# Fitting a minibinder to a phage tail assembly chaperone-like domain

How does a binder grip a helical surface where small alanines and greasy side chains lie among charged groups? It has to cover the nonpolar patches while leaving each charge either a partner or access to water. The target posing this problem is a phage tail assembly chaperone-like domain-containing protein from Alteromonadales.

Target sequence: MESQVSDFENQMPAEQLLAESKWATVKAIRDAHLKATDWVVVKHQEVGEALPEEFVAYRQALRDIPQTFDNPDEVVWPQKPAI

Starting 88-residue minibinder: SNFMRKGKEIIRKAKIYREMARKSPDLVNYANNIIRATNAFMQIVREIDDEESHERILKLLQNQASLLRIMAIRHKARMERLALSSNQ

This is the structural model for those sequences.
């Protein structure tokens, strides 16, 4: 009993930090993809037009990644619309 | 680029720590996931021209490799203690 608790305790902080770091990495990648498409948003704002629905859907899918996937190692990235 | 070189170094280190912890399926899996994530990062470096994003992602991957190093060293030390005990 003690050995199981000790082994679990020795790994808990590192496993928790790992999970947090994996999600932070996924979110950093997501933010990079959002930033790469910000110019499309600005372009349409300058001409008073709505953002095309395929870019709205793409950017929303990116924002939803933390709710869509339980495991950061299994994230499937949405396909970027043609520019 | 400097990001590509640093990504390759993370993969090299992860392979070292994977061997160090080869008797732990969980740590082997973690090392493999770091290698996979770092390869994906190097693809992002080729496709997205944004140094700030590259630096942010690289730092996070370096932190993951550092955690793996810590866990692999602790695992090796634990296995060595158990081996000494069982030889008695």
């Amino acid at each position: 009993m003690e050995s199981q608790v000790s082994d679990f305790e020795n790994q808990m902080p590192a496993e928790q930090l790992l999970a947090e770091s994996k999600w932070a990495t996924v979110k950093a990648i997501r933010d990079a993809h959002l930033k790469a498409t910000d110019w499309v948003v600005v372009k349409h704002q300058e001409v008073g037009e709505a953002l095309p629905e395929e870019f709205v859907a793409y950017r929303q899918a990116l924002r939803d990644i933390p709710q869509t996937f339980d495991n950061p190692d299994e994230v499937v990235w949405p396909q970027k619309p043609a520019i | 680029s400097n990001f590509m070189r640093k990504g390759k170094e993370i993969i090299r280190k992860a392979k070292i720590y994977r061997e160090m912890a080869r008797k732990s399926p969980d740590l082997v899996n973690y090392a493999n996931n770091i290698i996979r994530a770092t390869n994906a990062f190097m693809q992002i470096v080729r496709e997205i021209d944004d140094e700030e994003s590259h630096e942010r992602i690289l730092k996070l991957l370096q932190n993951q490799a550092s955690l793996l190093r810590i866990m692999a060293i602790r695992h090796k030390a634990r296995m060595e203690r158990l081996a000494l005990s069982s030889n008695q």

All structures and binding changes here are predicted and scored by computer, not measured at the bench. Each step edits the template, meaning the best design so far, and is compared with it. Edits always refer to binder residues.

## I44W

What happens when a helix 2 isoleucine becomes tryptophan? I44W ranks far worse. Isoleucine rests against target I29, whereas tryptophan finds no lasting partner. The binder shifts, and its E52 and R56 lose their salt bridges to target K35 and D31. The indole may be too bulky for this spot.

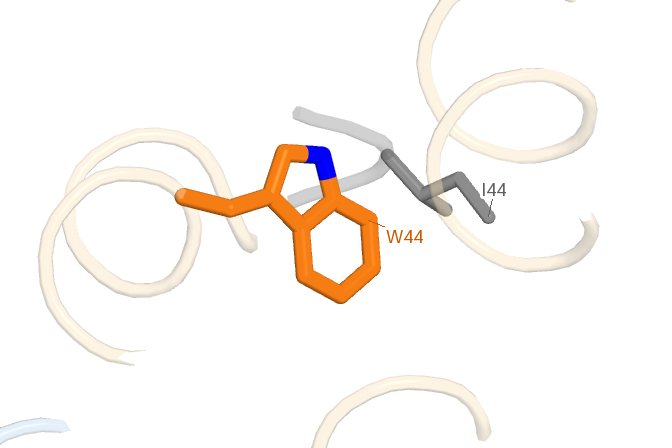
I44W, with the old binder laid onto the new pose, the old side chain gray and the new one orange; target residues, blue in close-ups, are too distant to appear. In every panel, a dashed line is a polar contact in that particular model; the discussion ignores those that don't recur across predictions.

## D50K

How does the binder's loop respond to a charge reversal? D50K is computed to be strongly unfavorable. The aspartate forms a salt bridge with target K35, and with lysine the binder cannot be placed reliably. Repulsion between the lysines plausibly disfavors the starting pose.

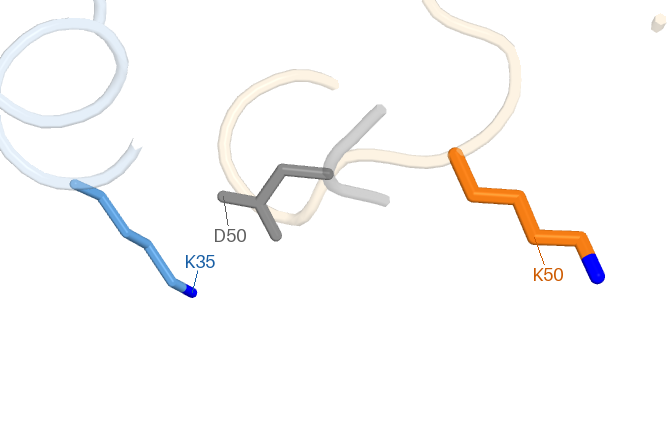
D50K beside target K35, with the variant laid onto the earlier pose.

## I48E

What about an acid in that same loop? I48E is far inferior by the score. Isoleucine touches target A32, while glutamate lies against target K35. The pose moves, and binder D50 and E52 lose their salt bridges to that lysine. The extra acid may disturb the existing pairing while giving up a nonpolar contact.

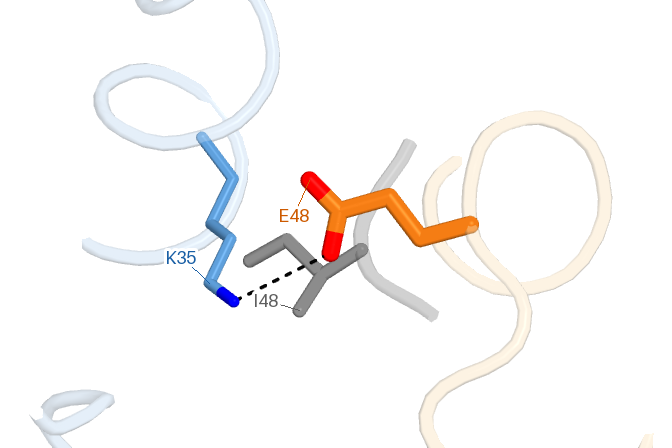
I48E near target K35, with the old binder laid onto the new pose.

## R56A/L67P

How does helix 3 take an alanine and a proline together? R56A/L67P ranks much worse. The arginine had touched target A28 and paired with D31, and the leucine had covered target L17. Neither replacement holds a contact, and the shifted binder loses its salt bridges to target K35. Proline can break a helix, but the two effects are not separated here.

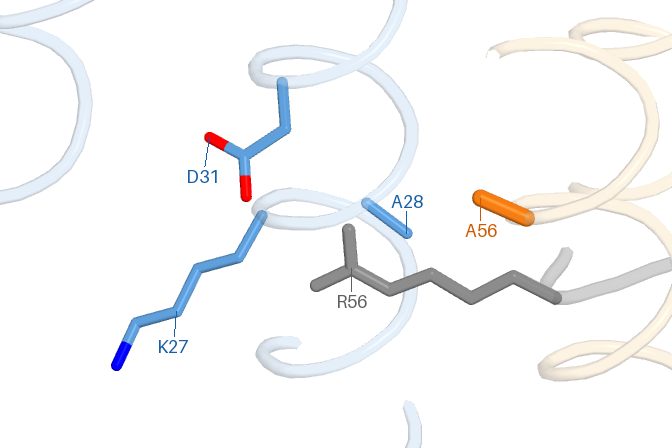
R56A with target K27, A28 and D31.

## N33R

Binder N33 hydrogen-bonds to target D73, so what does arginine do there? N33R is computed to be highly unfavorable. No trustworthy pose emerges, although the charges are complementary. Perhaps arginine is too long for the space that asparagine occupies.

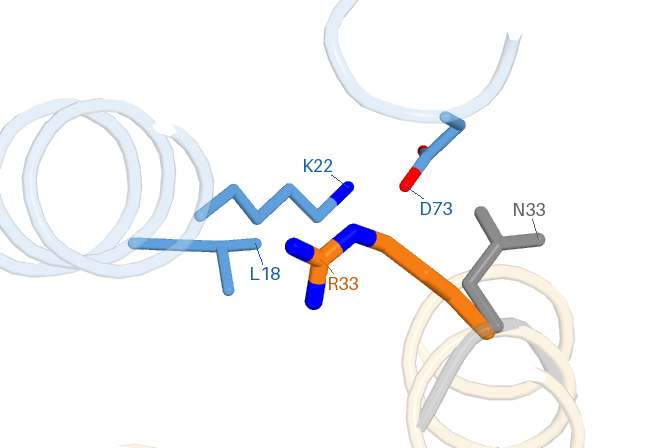
N33R with target L18, K22 and D73, the variant laid onto the earlier pose.

## N33S/L60A

What follows from shortening a side chain on each contacting helix? N33S/L60A ranks better and becomes the template. On helix 2, serine preserves the hydrogen bond to target D73. On helix 3, alanine still touches target T25 but gives up leucine's contact with A24, and binder R56 now leans on target D31. Smaller residues may let the helices settle more comfortably, though neither edit can be credited alone.

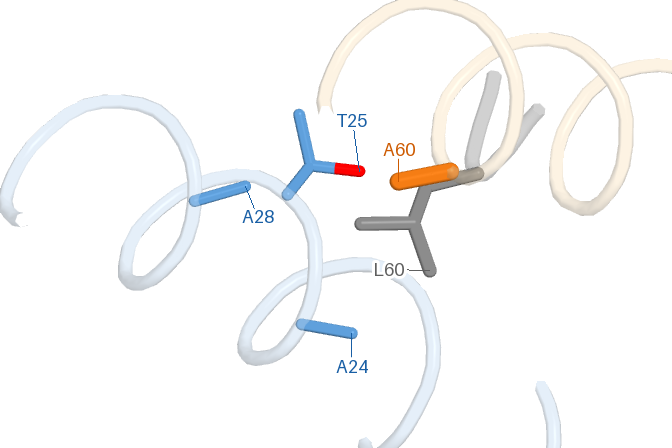
L60A with target A24, T25 and A28.

## D50K with N33S/L60A in place

How does the loop's charge reversal fare on this template? Here D50K is computed to be favorable, and it is carried forward. The salt bridge to target K35 disappears, and the new lysine has no steady partner.

The binder repositions: its Y30 and S33 lie against target D73, and its R36 hydrogen-bonds to that residue's backbone. Meanwhile binder Y30, I44 and I48 leave target L18, I29 and A32, respectively. The preceding edits may make this other pose accessible, which would explain how one edit gives opposite outcomes.

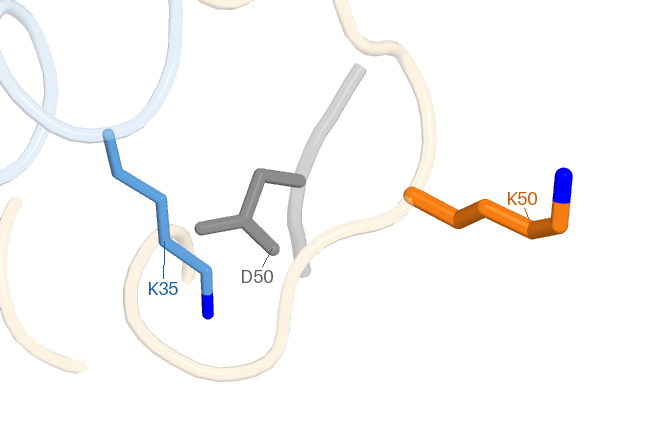
D50K with target K35.

## S33H

What does a ring do in place of the helix 2 serine? S33H is much inferior by the score. Histidine still touches target D73, but its hydrogen bond goes to the backbone of target P72 instead. Binder Y30 loses target D73, and binder Q64 loses its hydrogen bond to target S21. Together with N33R, this suggests that the position needs a compact side chain.

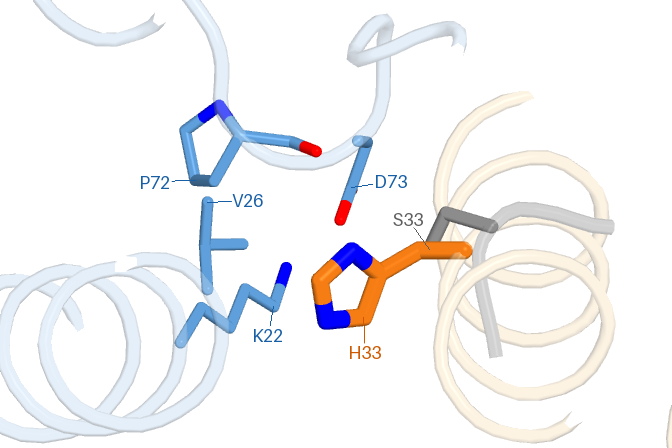
S33H with target K22, V26, P72 and D73.

## D26L/A40Q/K50D

Suppose helix 2 takes a leucine and a glutamine while the loop returns to aspartate: where does that lead? D26L/A40Q/K50D is superior by the score and becomes the template.

Binder D26 had no consistent contact, whereas leucine reaches target E15 and L18. Binder A40 touched target W77 and made a backbone hydrogen bond to target H33, while glutamine spans target I29 and W77. The restored aspartate pairs with target K35. The pose shifts again, taking binder Y30 from target D73 to L18 and S21. Wider nonpolar coverage and the salt bridge may both contribute, in unknown shares.

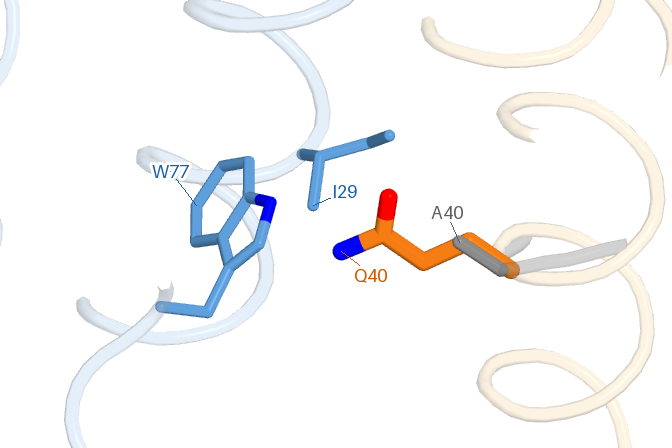
A40Q with target I29 and W77, the old binder laid onto the new pose.

## R36K/I44Y/Q64N

How do two conservative edits combine with a new aromatic ring? R36K/I44Y/Q64N ranks worse. Lysine only grazes target D73, where arginine made a salt bridge. Tyrosine keeps isoleucine's contact with target H33 but trades I29 for A32, hydrogen-bonding to its backbone, and binder I48 loses target A36. On helix 3, asparagine retains glutamine's hydrogen bond to target T25 and adds one to S21. The new hydrogen bonds apparently do not repay what is lost.

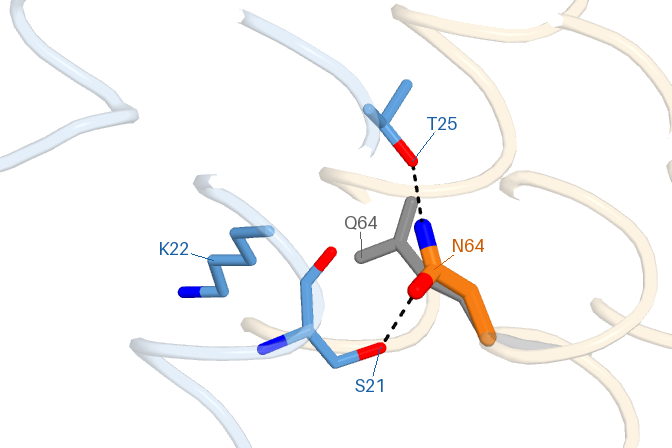
Q64N with target S21, K22 and T25.

## N29M/E52Q/M71R

What if polarity changes at three scattered positions? N29M/E52Q/M71R ranks about the same, so the template stays. Methionine drops asparagine's hydrogen bond to target K22. Glutamine turns a salt bridge with target K35 into a hydrogen bond, and arginine at 71 touches target A14 instead of L18. These positions seem tolerant, unless gains and losses cancel.

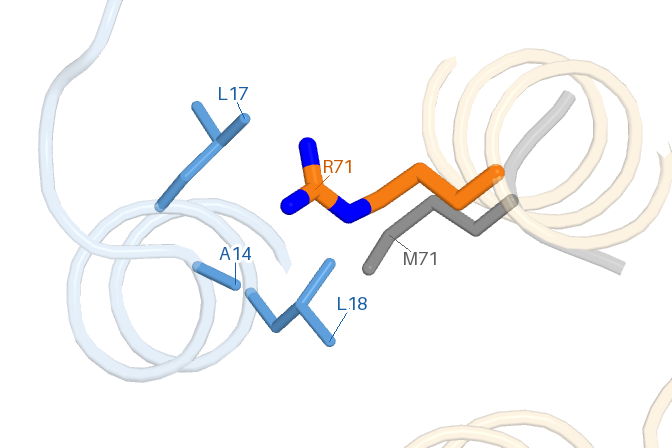
M71R with target A14, L17 and L18.

## Y30F/R36K/R56D

What comes of removing a hydroxyl and replacing two arginines? Y30F/R36K/R56D is computed to be roughly neutral and is not kept. Phenylalanine holds tyrosine's contacts with target L18 and K22, without the hydrogen bond to S21. The salt bridges to target D73 and D31 vanish, leaving the lysine just brushing D73 and the aspartate just brushing A28. The contacts do not explain why this costs so little, though salt bridges exposed to water often contribute modestly.

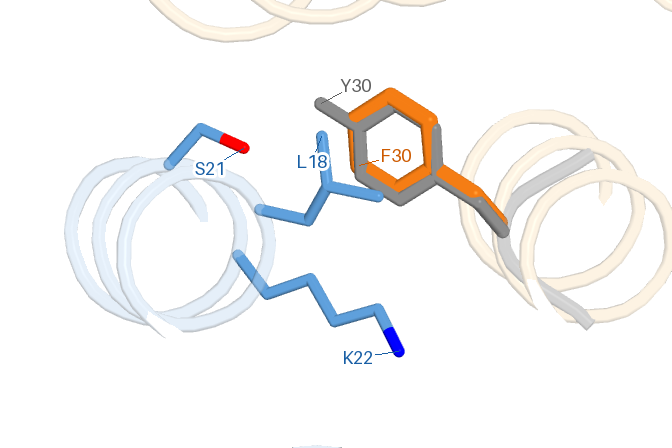
Y30F with target L18, S21 and K22.

## D50I/I57Y/L67R

How does the design respond to isoleucine in the loop, with tyrosine and arginine on helix 3? D50I/I57Y/L67R ranks far worse. In the template, the aspartate pairs with target K35, I57 sits against target A28 and I29, and L67 covers target L17 and L18. The variant has no dependable pose, so crowding by the ring and a charge facing leucines are only possible causes.

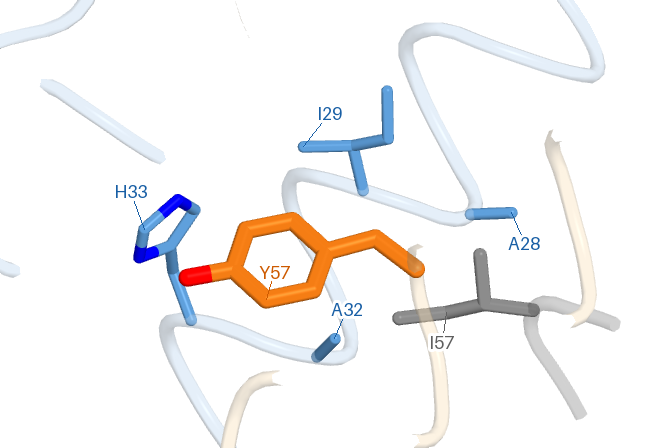
I57Y with target A28, I29, A32 and H33.

## L26I/Q40I

What do two isoleucines do on helix 2? L26I/Q40I is about level by the score, and the template is unchanged. Position 26 keeps target E15 but loses L18, and position 40 keeps target I29 but loses W77. Neither lost contact appears essential when a nonpolar side chain still covers the neighboring residue.

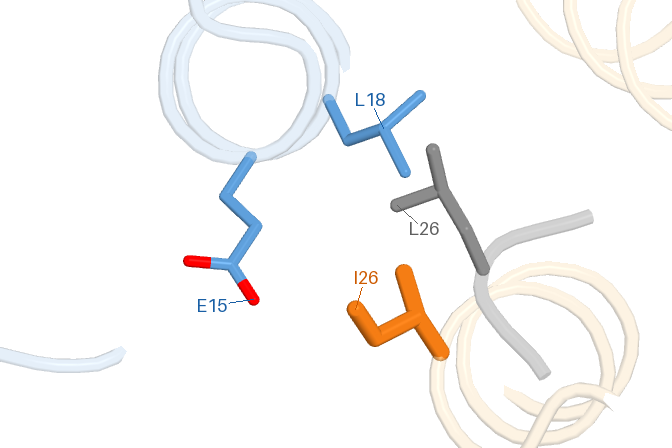
L26I with target E15 and L18.

## Y30R/L67V/M71F

What happens when three binder residues around target L18 change together? Y30R/L67V/M71F is computed to be unfavorable. Arginine still touches L18 and pairs with target D73, but tyrosine's contacts with target S21 and K22 go, as does binder R36's bridge to D73. Valine retains target L17 and L18, while position 71 moves from target L18 to A14. The new salt bridge may merely replace an old one while nonpolar coverage thins.

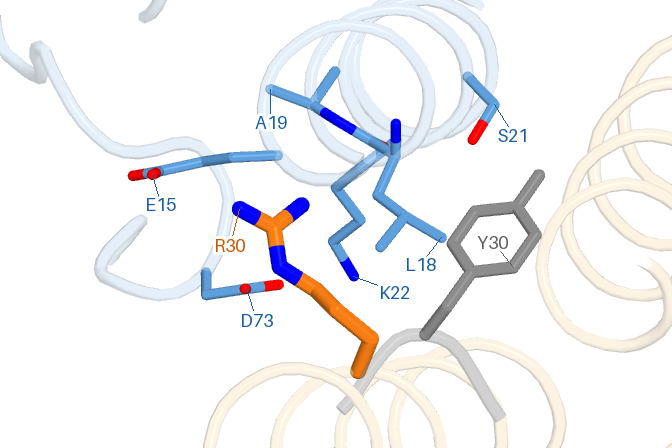
Y30R with target E15, L18, A19, S21, K22 and D73.

## L26Y/L61R/M71Y

How do two tyrosines and an arginine fare at nonpolar positions? L26Y/L61R/M71Y is far inferior by the score. In the template, binder L26 meets target E15 and L18, binder L61 meets target T25, and binder M71 meets target L18. The variant cannot be positioned with confidence. Burying a charge at 61 is a plausible cause, but the rings may also interfere.

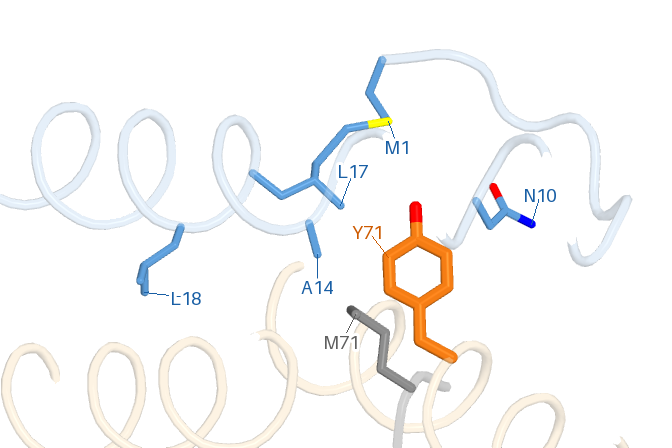
M71Y with target M1, N10, A14, L17 and L18.

## What this target wants from a binder

The best design overall carries D26L/N33S/A40Q/L60A. It ranks far better than the start, and its interface is predicted with confidence.

Final sequence: SNFMRKGKEIIRKAKIYREMARKSPLLVNYANSIIRATNQFMQIVREIDDEESHERILKALQNQASLLRIMAIRHKARMERLALSSNQ

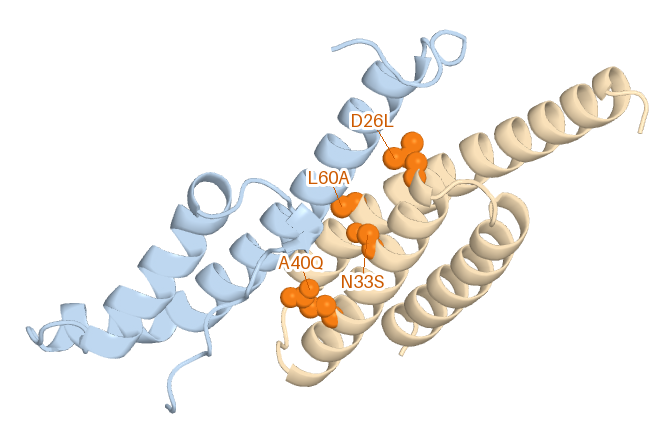
The final complex, with the target pale blue, the binder pale orange and side chains that differ from the start as orange spheres.

The predictions favor a largely aliphatic binder face. L26, L67 and M71 join the ring of Y30 around target L18, I44 and I57 cover target I29, and A60 and L61 meet target T25. In the loop, nonpolar I48 rests on target A36. Binder position 40, beside target I29, appears to accept glutamine or isoleucine.

Among polar binder residues, they favor a compact hydrogen-bonding side chain at 33 facing target D73, glutamine at 64 by target S21 and T25, and, in the final pose, aspartate at 50 facing target K35. The salt bridges from binder R36, E52 and R56 look more negotiable.

The predictions most clearly disfavor large residues at binder position 33, tryptophan at 44 and glutamate at 48. Combined edits also caution against proline or new charges on the nonpolar face of helix 3. A charge reversal at 50 can rank either way, so it has to be judged on the template that carries it.